# Side-chain swaps in a nanobody against ThiS

The site on the sulfur carrier protein ThiS poses a mixed chemical problem. An exposed strand offers backbone hydrogen bonds, while the helical surface beside it sets small nonpolar side chains among charged aspartates. A binder has to accommodate both.

Target sequence: MDIQVNQQPLSLPERATVADALAAFGARPPFAVAVNGAFVARARHDGHVLNAGDRVDVVRPVTGG

Starting nanobody: QVQLVESGGGLVQAGGSLRLSCAASRRTLNINSMAWFRQAPGKEREFVAKIYWDSGSTTYGDSVKGRFTISRDNAEYLVYLQMDSLKPEDTAVYYCAARVTSRESGRLVLSEYWGQGTQVTVSS

Predicted starting complex, target first:
């Protein structure tokens, strides 16, 4: 199945999770993750199964000024 | 292509222990994670354990928590499953799987590879 991570295409096997996508993308902590505009808590990354066409956004948390 | 070879299966009495090994092709670049699944006759394939290659983070199926331990040796491209306190219901063919990141035509691809399986039989 095909998804996007920060607008980059990523092809995944079935039942791949947010954790799989982040590892394949090379995301380094700290970061926050949204799937289709909805934030996904870090504890749920390995449990959140992705679907074809999902948009994953990986962002750095705001740490203040 | 990534090849996975399981070993260490066999017959063991209930309450006993067994250690499975899975060797990935040498110089397999960008392993994302490796995992063990099992399938008993007449049942669906069941997730057993997963380890993320870089972080070492692990996840276990509910039926094996506290009894099985997954570990890896990054340098030798090996993953292990230590199975303790074995029960007859652990009898199954155990499969090693790997998810590997590659770049194909400029896009990232996470591919999944499977071994041939190794039989574990736990007698009462």
């Amino acid at each position: 199945m095909d998804i996007q991570v920060n607008q980059q295409p990523l092809s995944l096997p079935e039942r791949a999770t947010v954790a799989d996508a982040l590892a394949a993308f090379g995301a380094r902590p700290p970061f926050a993750v949204a799937v289709n505009g909805a934030f996904v808590a870090r504890a749920r990354h390995d449990g959140h199964v992705l679907n074809a066409g999902d948009r994953v956004d990986v962002v750095r948390p705001v740490t203040g000024g | 292509q990534v090849q996975l070879v399981e070993s260490g299966g066999g017959l063991v009495q209930a309450g006993g222990s067994l250690r499975l090994s899975c060797a990935a092709s040498r110089r397999t670049l960008n392993i994302n994670s490796m995992a063990w699944f099992r399938q008993a006759p007449g049942k669906e394939r069941e997730f057993v354990a997963k380890i993320y290659w870089d972080s070492g983070s692990t996840t276990y199926g509910d039926s094996v928590k506290g009894r099985f331990t997954i570990s890896r040796d990054n340098a030798e491209y090996l993953v292990y499953l230590q199975m303790d306190s074995l029960k007859p219901e652990d009898t199954a063919v155990y499969y090693c799987a790997a998810r590997v990141t590659s770049r194909e035509s400029g896009r990232l691809v996470l591919s999944e590879y499977w071994g041939q399986g190794t039989q574990v039989t736990v007698s009462s």

Residues are numbered sequentially along each chain, without an antibody numbering scheme. All structures and outcomes described here came from model predictions, and none was measured.

In the starting design, the nanobody's CDR3 loop paired with the target strand at Ser11, while CDR1 and CDR2 met the target around Asp20 and Asp46. Each variant was made from the best design so far and compared with it.

## The CDR3 strand and the edge of CDR2

The first variant carried phenylalanine in place of Leu108, whose backbone hydrogen-bonded to that of target Ser11. The swap was predicted to compromise affinity. No reliable pose emerged, possibly because the ring was too bulky to fit beside the paired strands.

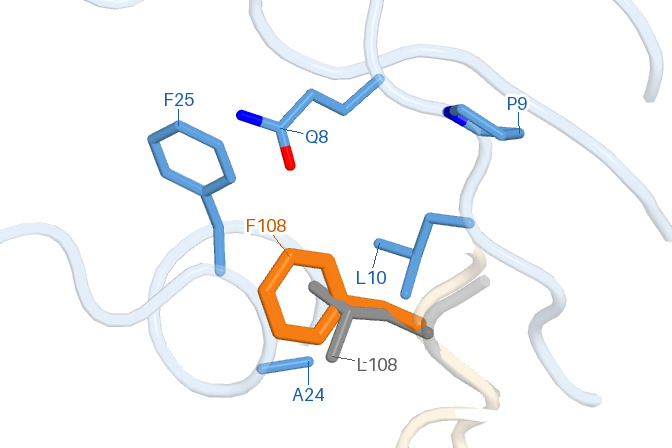
Phenylalanine in place of Leu108 near target Leu10, Ala24 and Phe25, with the old side chain gray, the new one orange and target residues blue. Dashes in these pictures mark polar contacts in a single prediction; the text counts only contacts that most of the models share.

Alanine in place of Ser57 changed a CDR2 residue with no stable target contact. With this swap, predicted binding was comparable. Alanine made no contact either, suggesting that the hydroxyl contributed little, and Ser57 was retained.

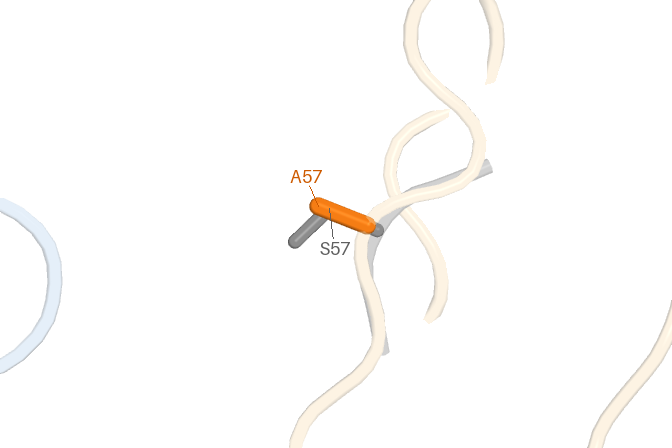
Alanine in place of Ser57, with no target residue near enough to draw.

The next variant combined phenylalanine in place of Arg99, arginine in place of Ser105 and isoleucine in place of Leu108. Arg99 had packed on target Pro13 and formed a salt bridge with Asp20, Ser105 had no lasting contact, and Leu108 had paired with Ser11. In silico, the swaps raised affinity, and all were carried forward. Ile108 extended the backbone pairing to target Pro9 and packed against Leu10, Ala24 and Phe25. Phe99 kept the Pro13 contact without the salt bridge, and Arg105 stayed clear of the target. Isoleucine branches at its beta carbon and favors strand geometry, a plausible explanation, although no swap was isolated.

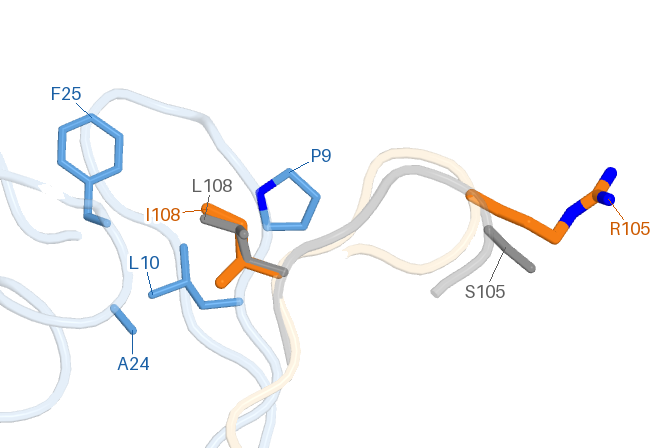
Isoleucine in place of Leu108 and arginine in place of Ser105, with target Pro9, Leu10, Ala24 and Phe25.

Tyrosine in place of Ser111 altered another residue without a steady target contact. The swap boosted predicted affinity and joined the best design so far. Tyr111 did not engage the target itself, but the backbone of binder Gly106 gained a hydrogen bond to target Gln8, on which Ile108 now also packed. The effect was presumably indirect, perhaps through the shape of CDR3.

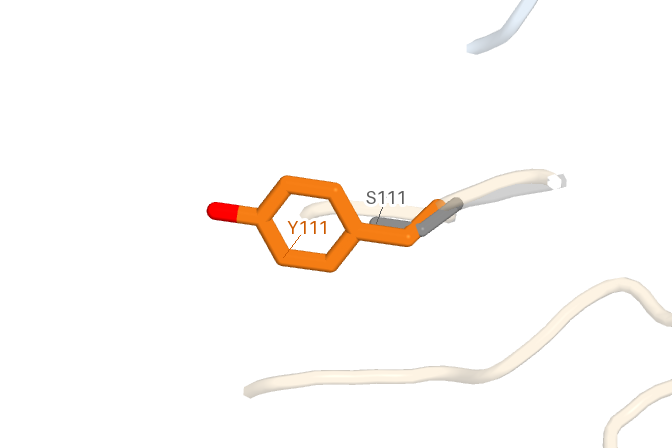
Tyrosine in place of Ser111, with no target residue close enough to show.

## The target strand and the neighboring helices

One variant introduced tyrosine in place of Phe99, serine in place of Arg107 and phenylalanine in place of Leu110. On the target, Phe99 had touched Pro13, Arg107 had contacted Pro9 and Ser11, and Leu110 had paired with Ser11 while packing on Leu12 and Pro13. With these swaps, binding was expected to be far poorer, and the model found no dependable pose. A ring at 110 may have crowded the strand, but the other swaps could also have been responsible.

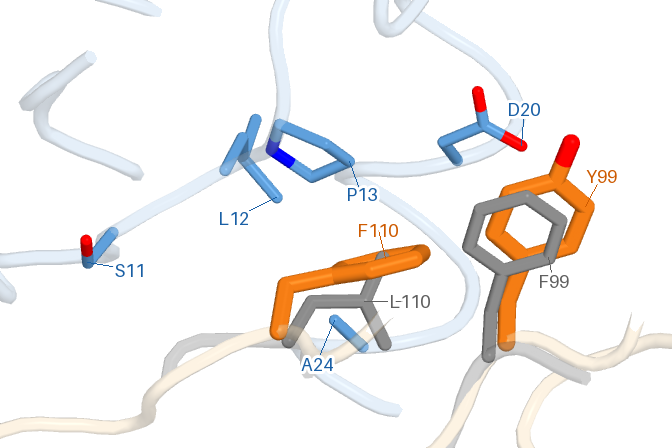
Phenylalanine in place of Leu110 and tyrosine in place of Phe99, with target Leu12, Pro13 and Asp20.

Tryptophan in place of Asn32 was paired with leucine in place of Ile108. Asn32 had packed on target Ala23 and hydrogen-bonded to the Ala24 backbone, while Ile108 lay between the target's strand and helix. In silico, the pair lowered affinity sharply and was rejected. The binder could not be placed with confidence. Either a bulky indole against the helix or the loss of isoleucine's shape could have accounted for this.

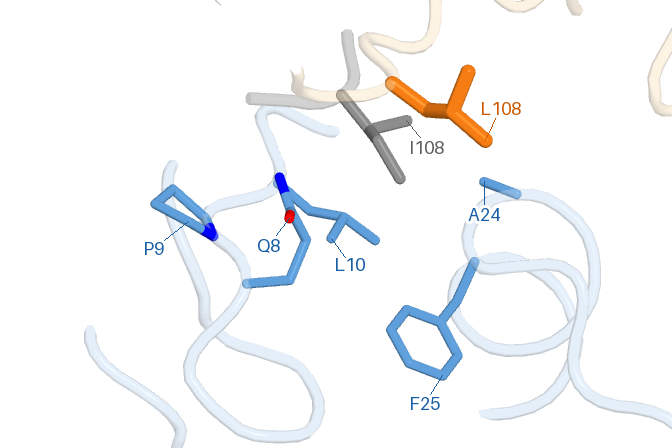
Leucine in place of Ile108, laid onto the earlier design's pose beside target Leu10, Ala24 and Phe25.

Phenylalanine in place of Thr59 came with valine in place of Ile108. Thr59 had hydrogen-bonded to and packed on target Asp46, and Ile108 had packed on Gln8, Leu10, Ala24 and Phe25. The swaps severely compromised predicted affinity. Phe59 still lay against Asp46 but had no hydroxyl to offer it. Val108 preserved the backbone pairing yet no longer reached Gln8 or Phe25, and the bond from Gly106 to target Gln8 disappeared. Beta branching alone may therefore be insufficient, although the loss at 59 confounded the comparison.

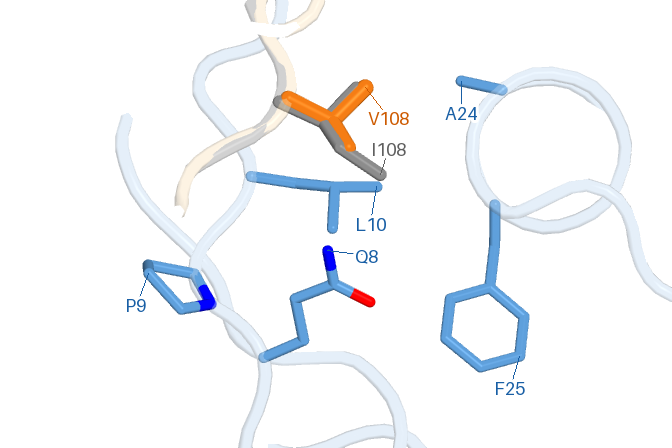
Valine in place of Ile108, with target Gln8, Leu10, Ala24 and Phe25.

Glutamate in place of Asp54 lengthened a CDR2 side chain that had no consistent target contact. With this swap, binding was likely to be comparable. Glu54 kept the same charge and also remained off the interface, and it was not adopted.

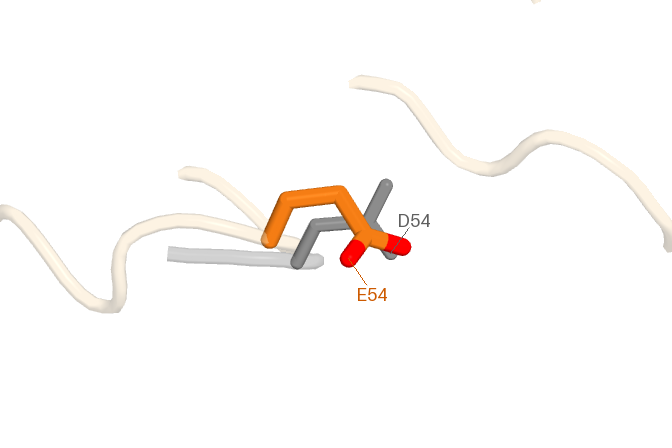
Glutamate in place of Asp54, with no target residue within drawing range.

Aspartate in place of Phe99 replaced the ring resting on target Pro13. In silico, the swap greatly lowered affinity, leaving no trustworthy pose. It removed nonpolar surface and probably brought a negative charge near target Asp20, both plausible penalties.

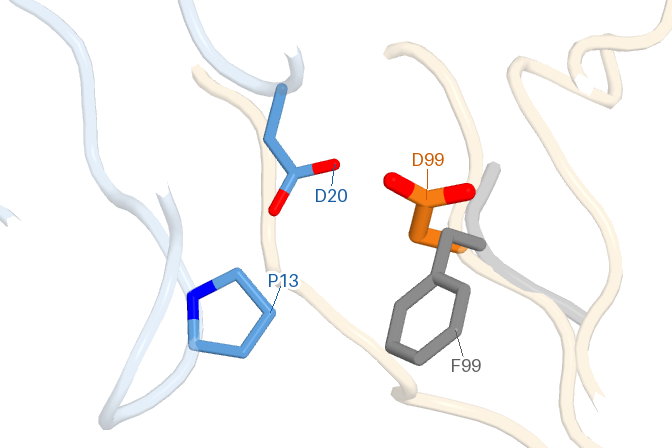
Aspartate in place of Phe99, laid onto the earlier design's pose with target Pro13 and Asp20.

## CDR3 at the target's prolines and Ala24

Valine in place of Thr101 was combined with isoleucine in place of Arg107. Thr101 had only grazed target Ala24, while Arg107 had packed on Pro9 and hydrogen-bonded to Ser11. The swaps boosted predicted affinity, and the variant became the best design so far. Val101 and binder Asn32 now both packed on target Ala24, and Ile107 kept the Pro9 contact without the hydrogen bond. Nonpolar side chains seemed to suit the alanine methyl and proline ring, though their separate contributions were unresolved.

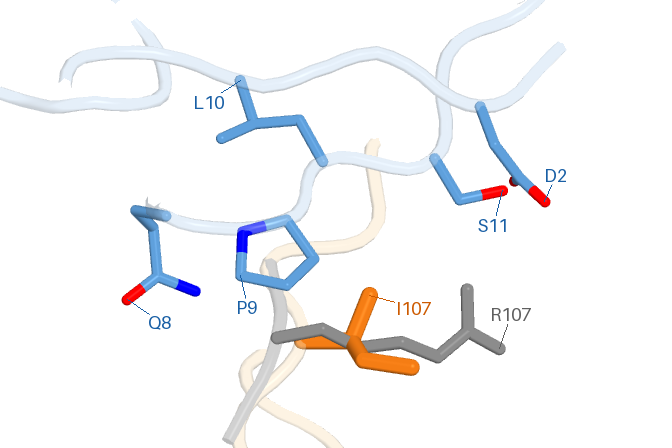
Isoleucine in place of Arg107, with target Asp2, Pro9 and Ser11.

Arginine in place of both Phe99 and Ile107 restored the starting residues where the binder packed on target Pro13 and Pro9, respectively. With these swaps, predicted binding was poorer, and neither was kept. Arg99 formed a salt bridge with target Asp20, and Arg107 formed one with Asp2 and hydrogen-bonded to Ser11. However, binder Asn32 lost its packing on Ala24, and Gly106 lost its bond to Gln8. The ion pairs may not have repaid those losses and the cost of shedding water from charged groups.

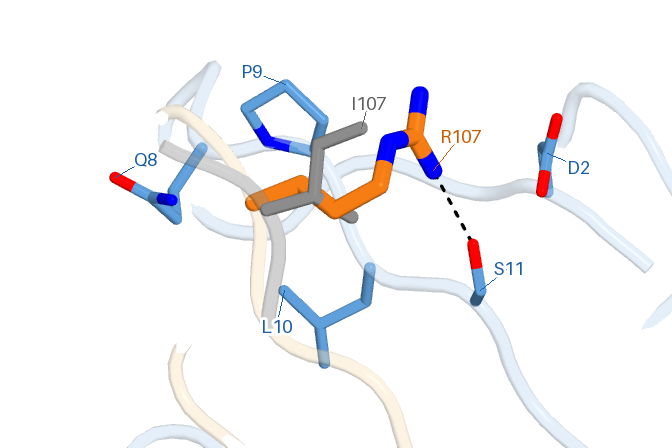
Arginine in place of Ile107, with target Asp2, Gln8, Pro9 and Ser11.

## The acidic face and the CDR3 flanks

Arginine in place of Tyr52 changed a CDR2 residue that packed on target Ala19, Asp20 and Ala23 and hydrogen-bonded to both the side chain and backbone of Asp20. In silico, the swap lowered affinity substantially. Arg52 made salt bridges with target Asp20 and Asp46, but of the original packing it retained only Ala19. Charge complementarity apparently could not replace a ring and hydroxyl fitted to the helix.

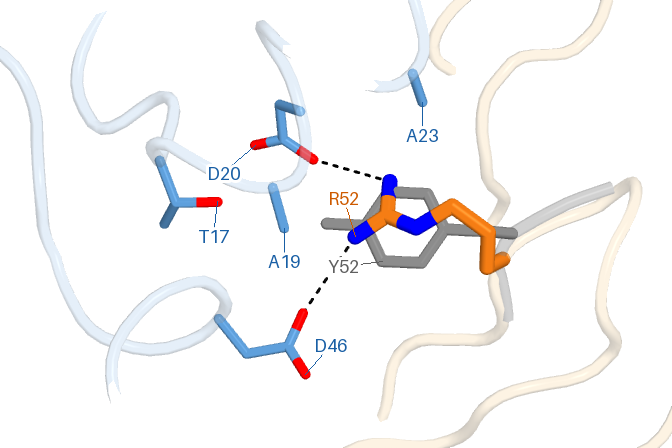
Arginine in place of Tyr52, with target Ala19, Asp20, Ala23 and Asp46.

Arginine in place of Gly106 accompanied isoleucine in place of Glu112. The Gly106 backbone had bonded to target Gln8, and Glu112 had packed on Pro13. The swaps were predicted to compromise affinity heavily. Ile112 still packed on Pro13, but Arg106 merely brushed Gln8 and Pro9, and binder Asn32 lost its bond to the target's Asp20 backbone. Glycine may permit a turn that larger residues disfavor, though it was not tested alone.

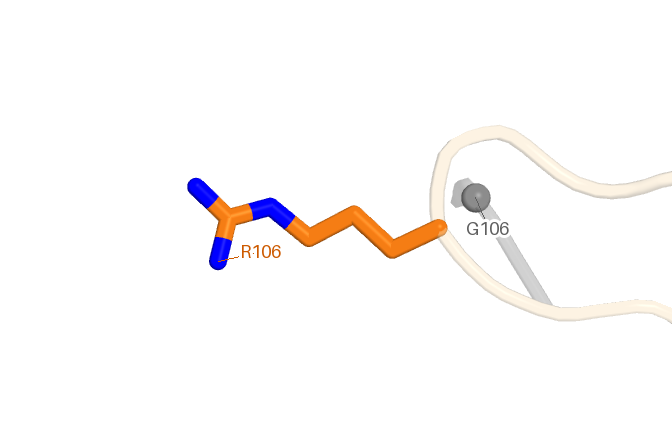
Arginine in place of Gly106, with no target residue near enough to appear.

Serine in place of Asn32 was tested with tyrosine in place of Leu110. Asn32 had bonded to the target backbone at Asp20 and Ala24, and Leu110 had paired with Ser11 and packed on Leu12 and Pro13. With both swaps, binding was likely to be much poorer, and no credible pose was obtained. Serine may have been too short to reach the helix, or an aromatic residue at 110 may again have been too large.

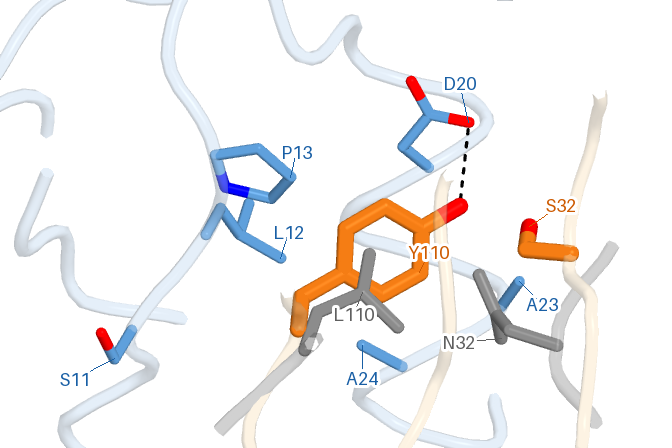
Tyrosine in place of Leu110 and serine in place of Asn32, with target Leu12, Pro13, Asp20 and Ala24.

Threonine in place of Val101 and leucine in place of Ile108 reverted residues that both packed on target Ala24, with Ile108 also spanning the strand and Phe25. In silico, affinity fell steeply. Thr101 scarcely reached Ala24. Leu108 kept only its Leu10 packing and Ser11 pairing, and the bond from Gly106 to target Gln8 was lost. Leucine and isoleucine are isomers, so the contacts lost at 108 pointed to shape as well as hydrophobicity.

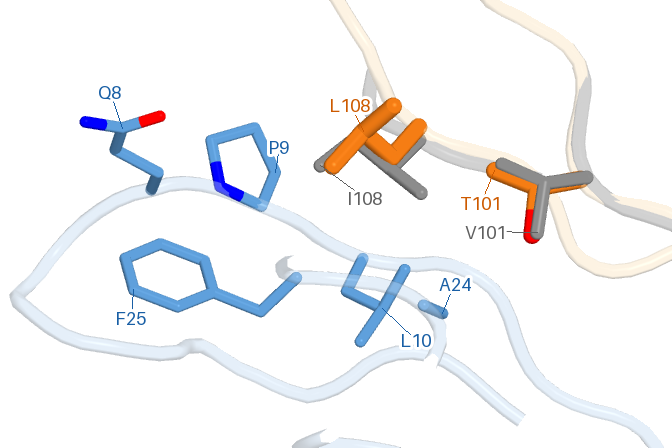
Leucine in place of Ile108 and threonine in place of Val101, with target Pro9, Leu10, Ala24 and Phe25.

Glutamine in place of Lys50 neutralized a residue that formed a salt bridge with target Asp20. The swap greatly compromised predicted affinity, and the pose became uncertain. With Arg99 gone, Lys50 had been the remaining charged partner of that aspartate, which may explain its importance.

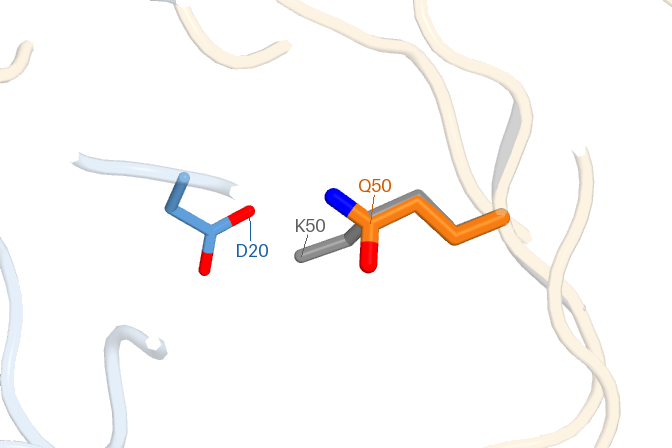
Glutamine in place of Lys50, laid onto the earlier design's pose beside target Asp20.

## Residues around target Pro13 and Ser11

Another variant carried histidine in place of Ser33, tryptophan in place of Asp54 and isoleucine in place of Phe99. Ser33 had lightly touched target Asp20, Asp54 had no steady partner, and Phe99 had packed on Pro13. With these swaps, binding was expected to be poorer. His33 remained marginal, Trp54 found no partner, and Ile99 lost Pro13. Binder Lys50 and Tyr52 gained bonds to target Asp46, but Asn32 lost its hold on Ala23 and Ala24. Isoleucine may have lacked the reach to cover the proline, although it was not isolated.

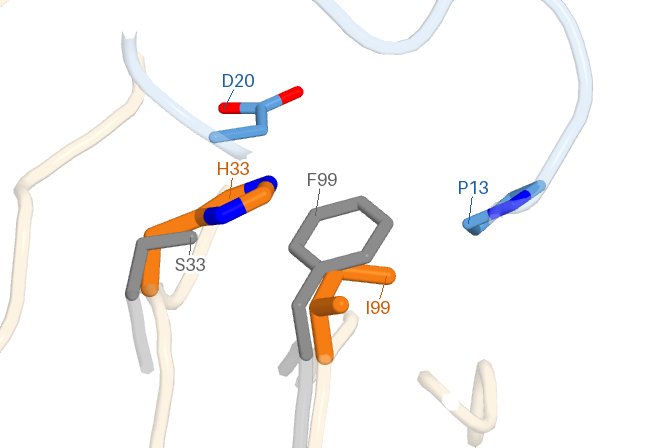
Histidine in place of Ser33 and isoleucine in place of Phe99, with target Pro13 and Asp20.

Phenylalanine in place of Ile108 was combined with threonine in place of Val109. Ile108 had packed between the target's strand and helix, and Val109 on Ser11. In silico, the swaps lowered affinity drastically, with no convincing pose. This agreed with the earlier result for Phe108 alone, so the effect of Thr109 remained unknown.

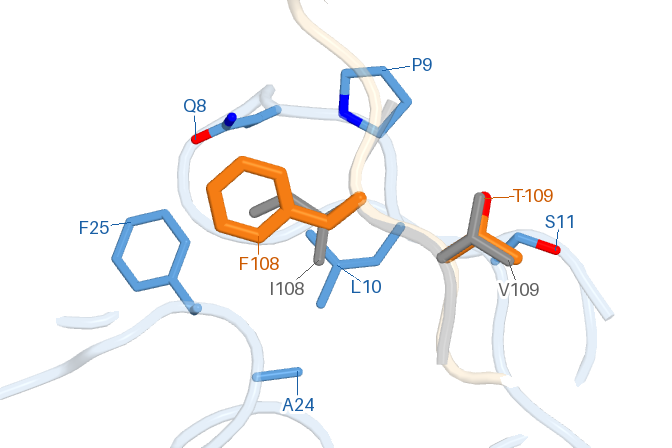
Phenylalanine in place of Ile108 and threonine in place of Val109, with target Leu10, Ser11, Ala24 and Phe25.

## What the site favored

The best design overall differed from the start by Phe99, Val101, Arg105, Ile107, Ile108 and Tyr111. It was predicted to bind far better, with a confidently modelled interface.

Final nanobody: QVQLVESGGGLVQAGGSLRLSCAASRRTLNINSMAWFRQAPGKEREFVAKIYWDSGSTTYGDSVKGRFTISRDNAEYLVYLQMDSLKPEDTAVYYCAAFVVSRERGIIVLYEYWGQGTQVTVSS

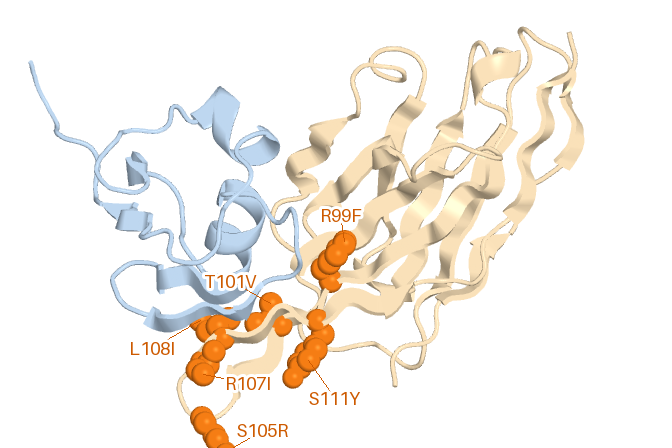
The whole final complex, with the target pale blue, the binder pale orange and the side chains that differ from the start as orange spheres.

The predictions favored a CDR3 that paired with the target strand through the backbones of residues 108 and 110 and covered the nearby surface with well-fitted nonpolar groups. Binder Ile108 bridged target Leu10, Ala24 and Phe25, and Leu110 lay on Leu12 and Pro13. Phe99 and Ile107 covered the target's prolines, and Val101 met Ala24. Gly106 bonded to target Gln8, while Tyr111 appeared to help indirectly.

On the helical face, the predictions favored specific polar partners: a positive charge at binder position 50 and tyrosine at 52 for target Asp20, Asn32 for the helix backbone, and the Thr59 hydroxyl for Asp46. They disfavored phenylalanine at 108, a negative charge at 99 and salt bridges gained at the expense of packing. Leucine or valine at 108 and aromatic rings at 110 also fared poorly, though those swaps were only tested alongside others.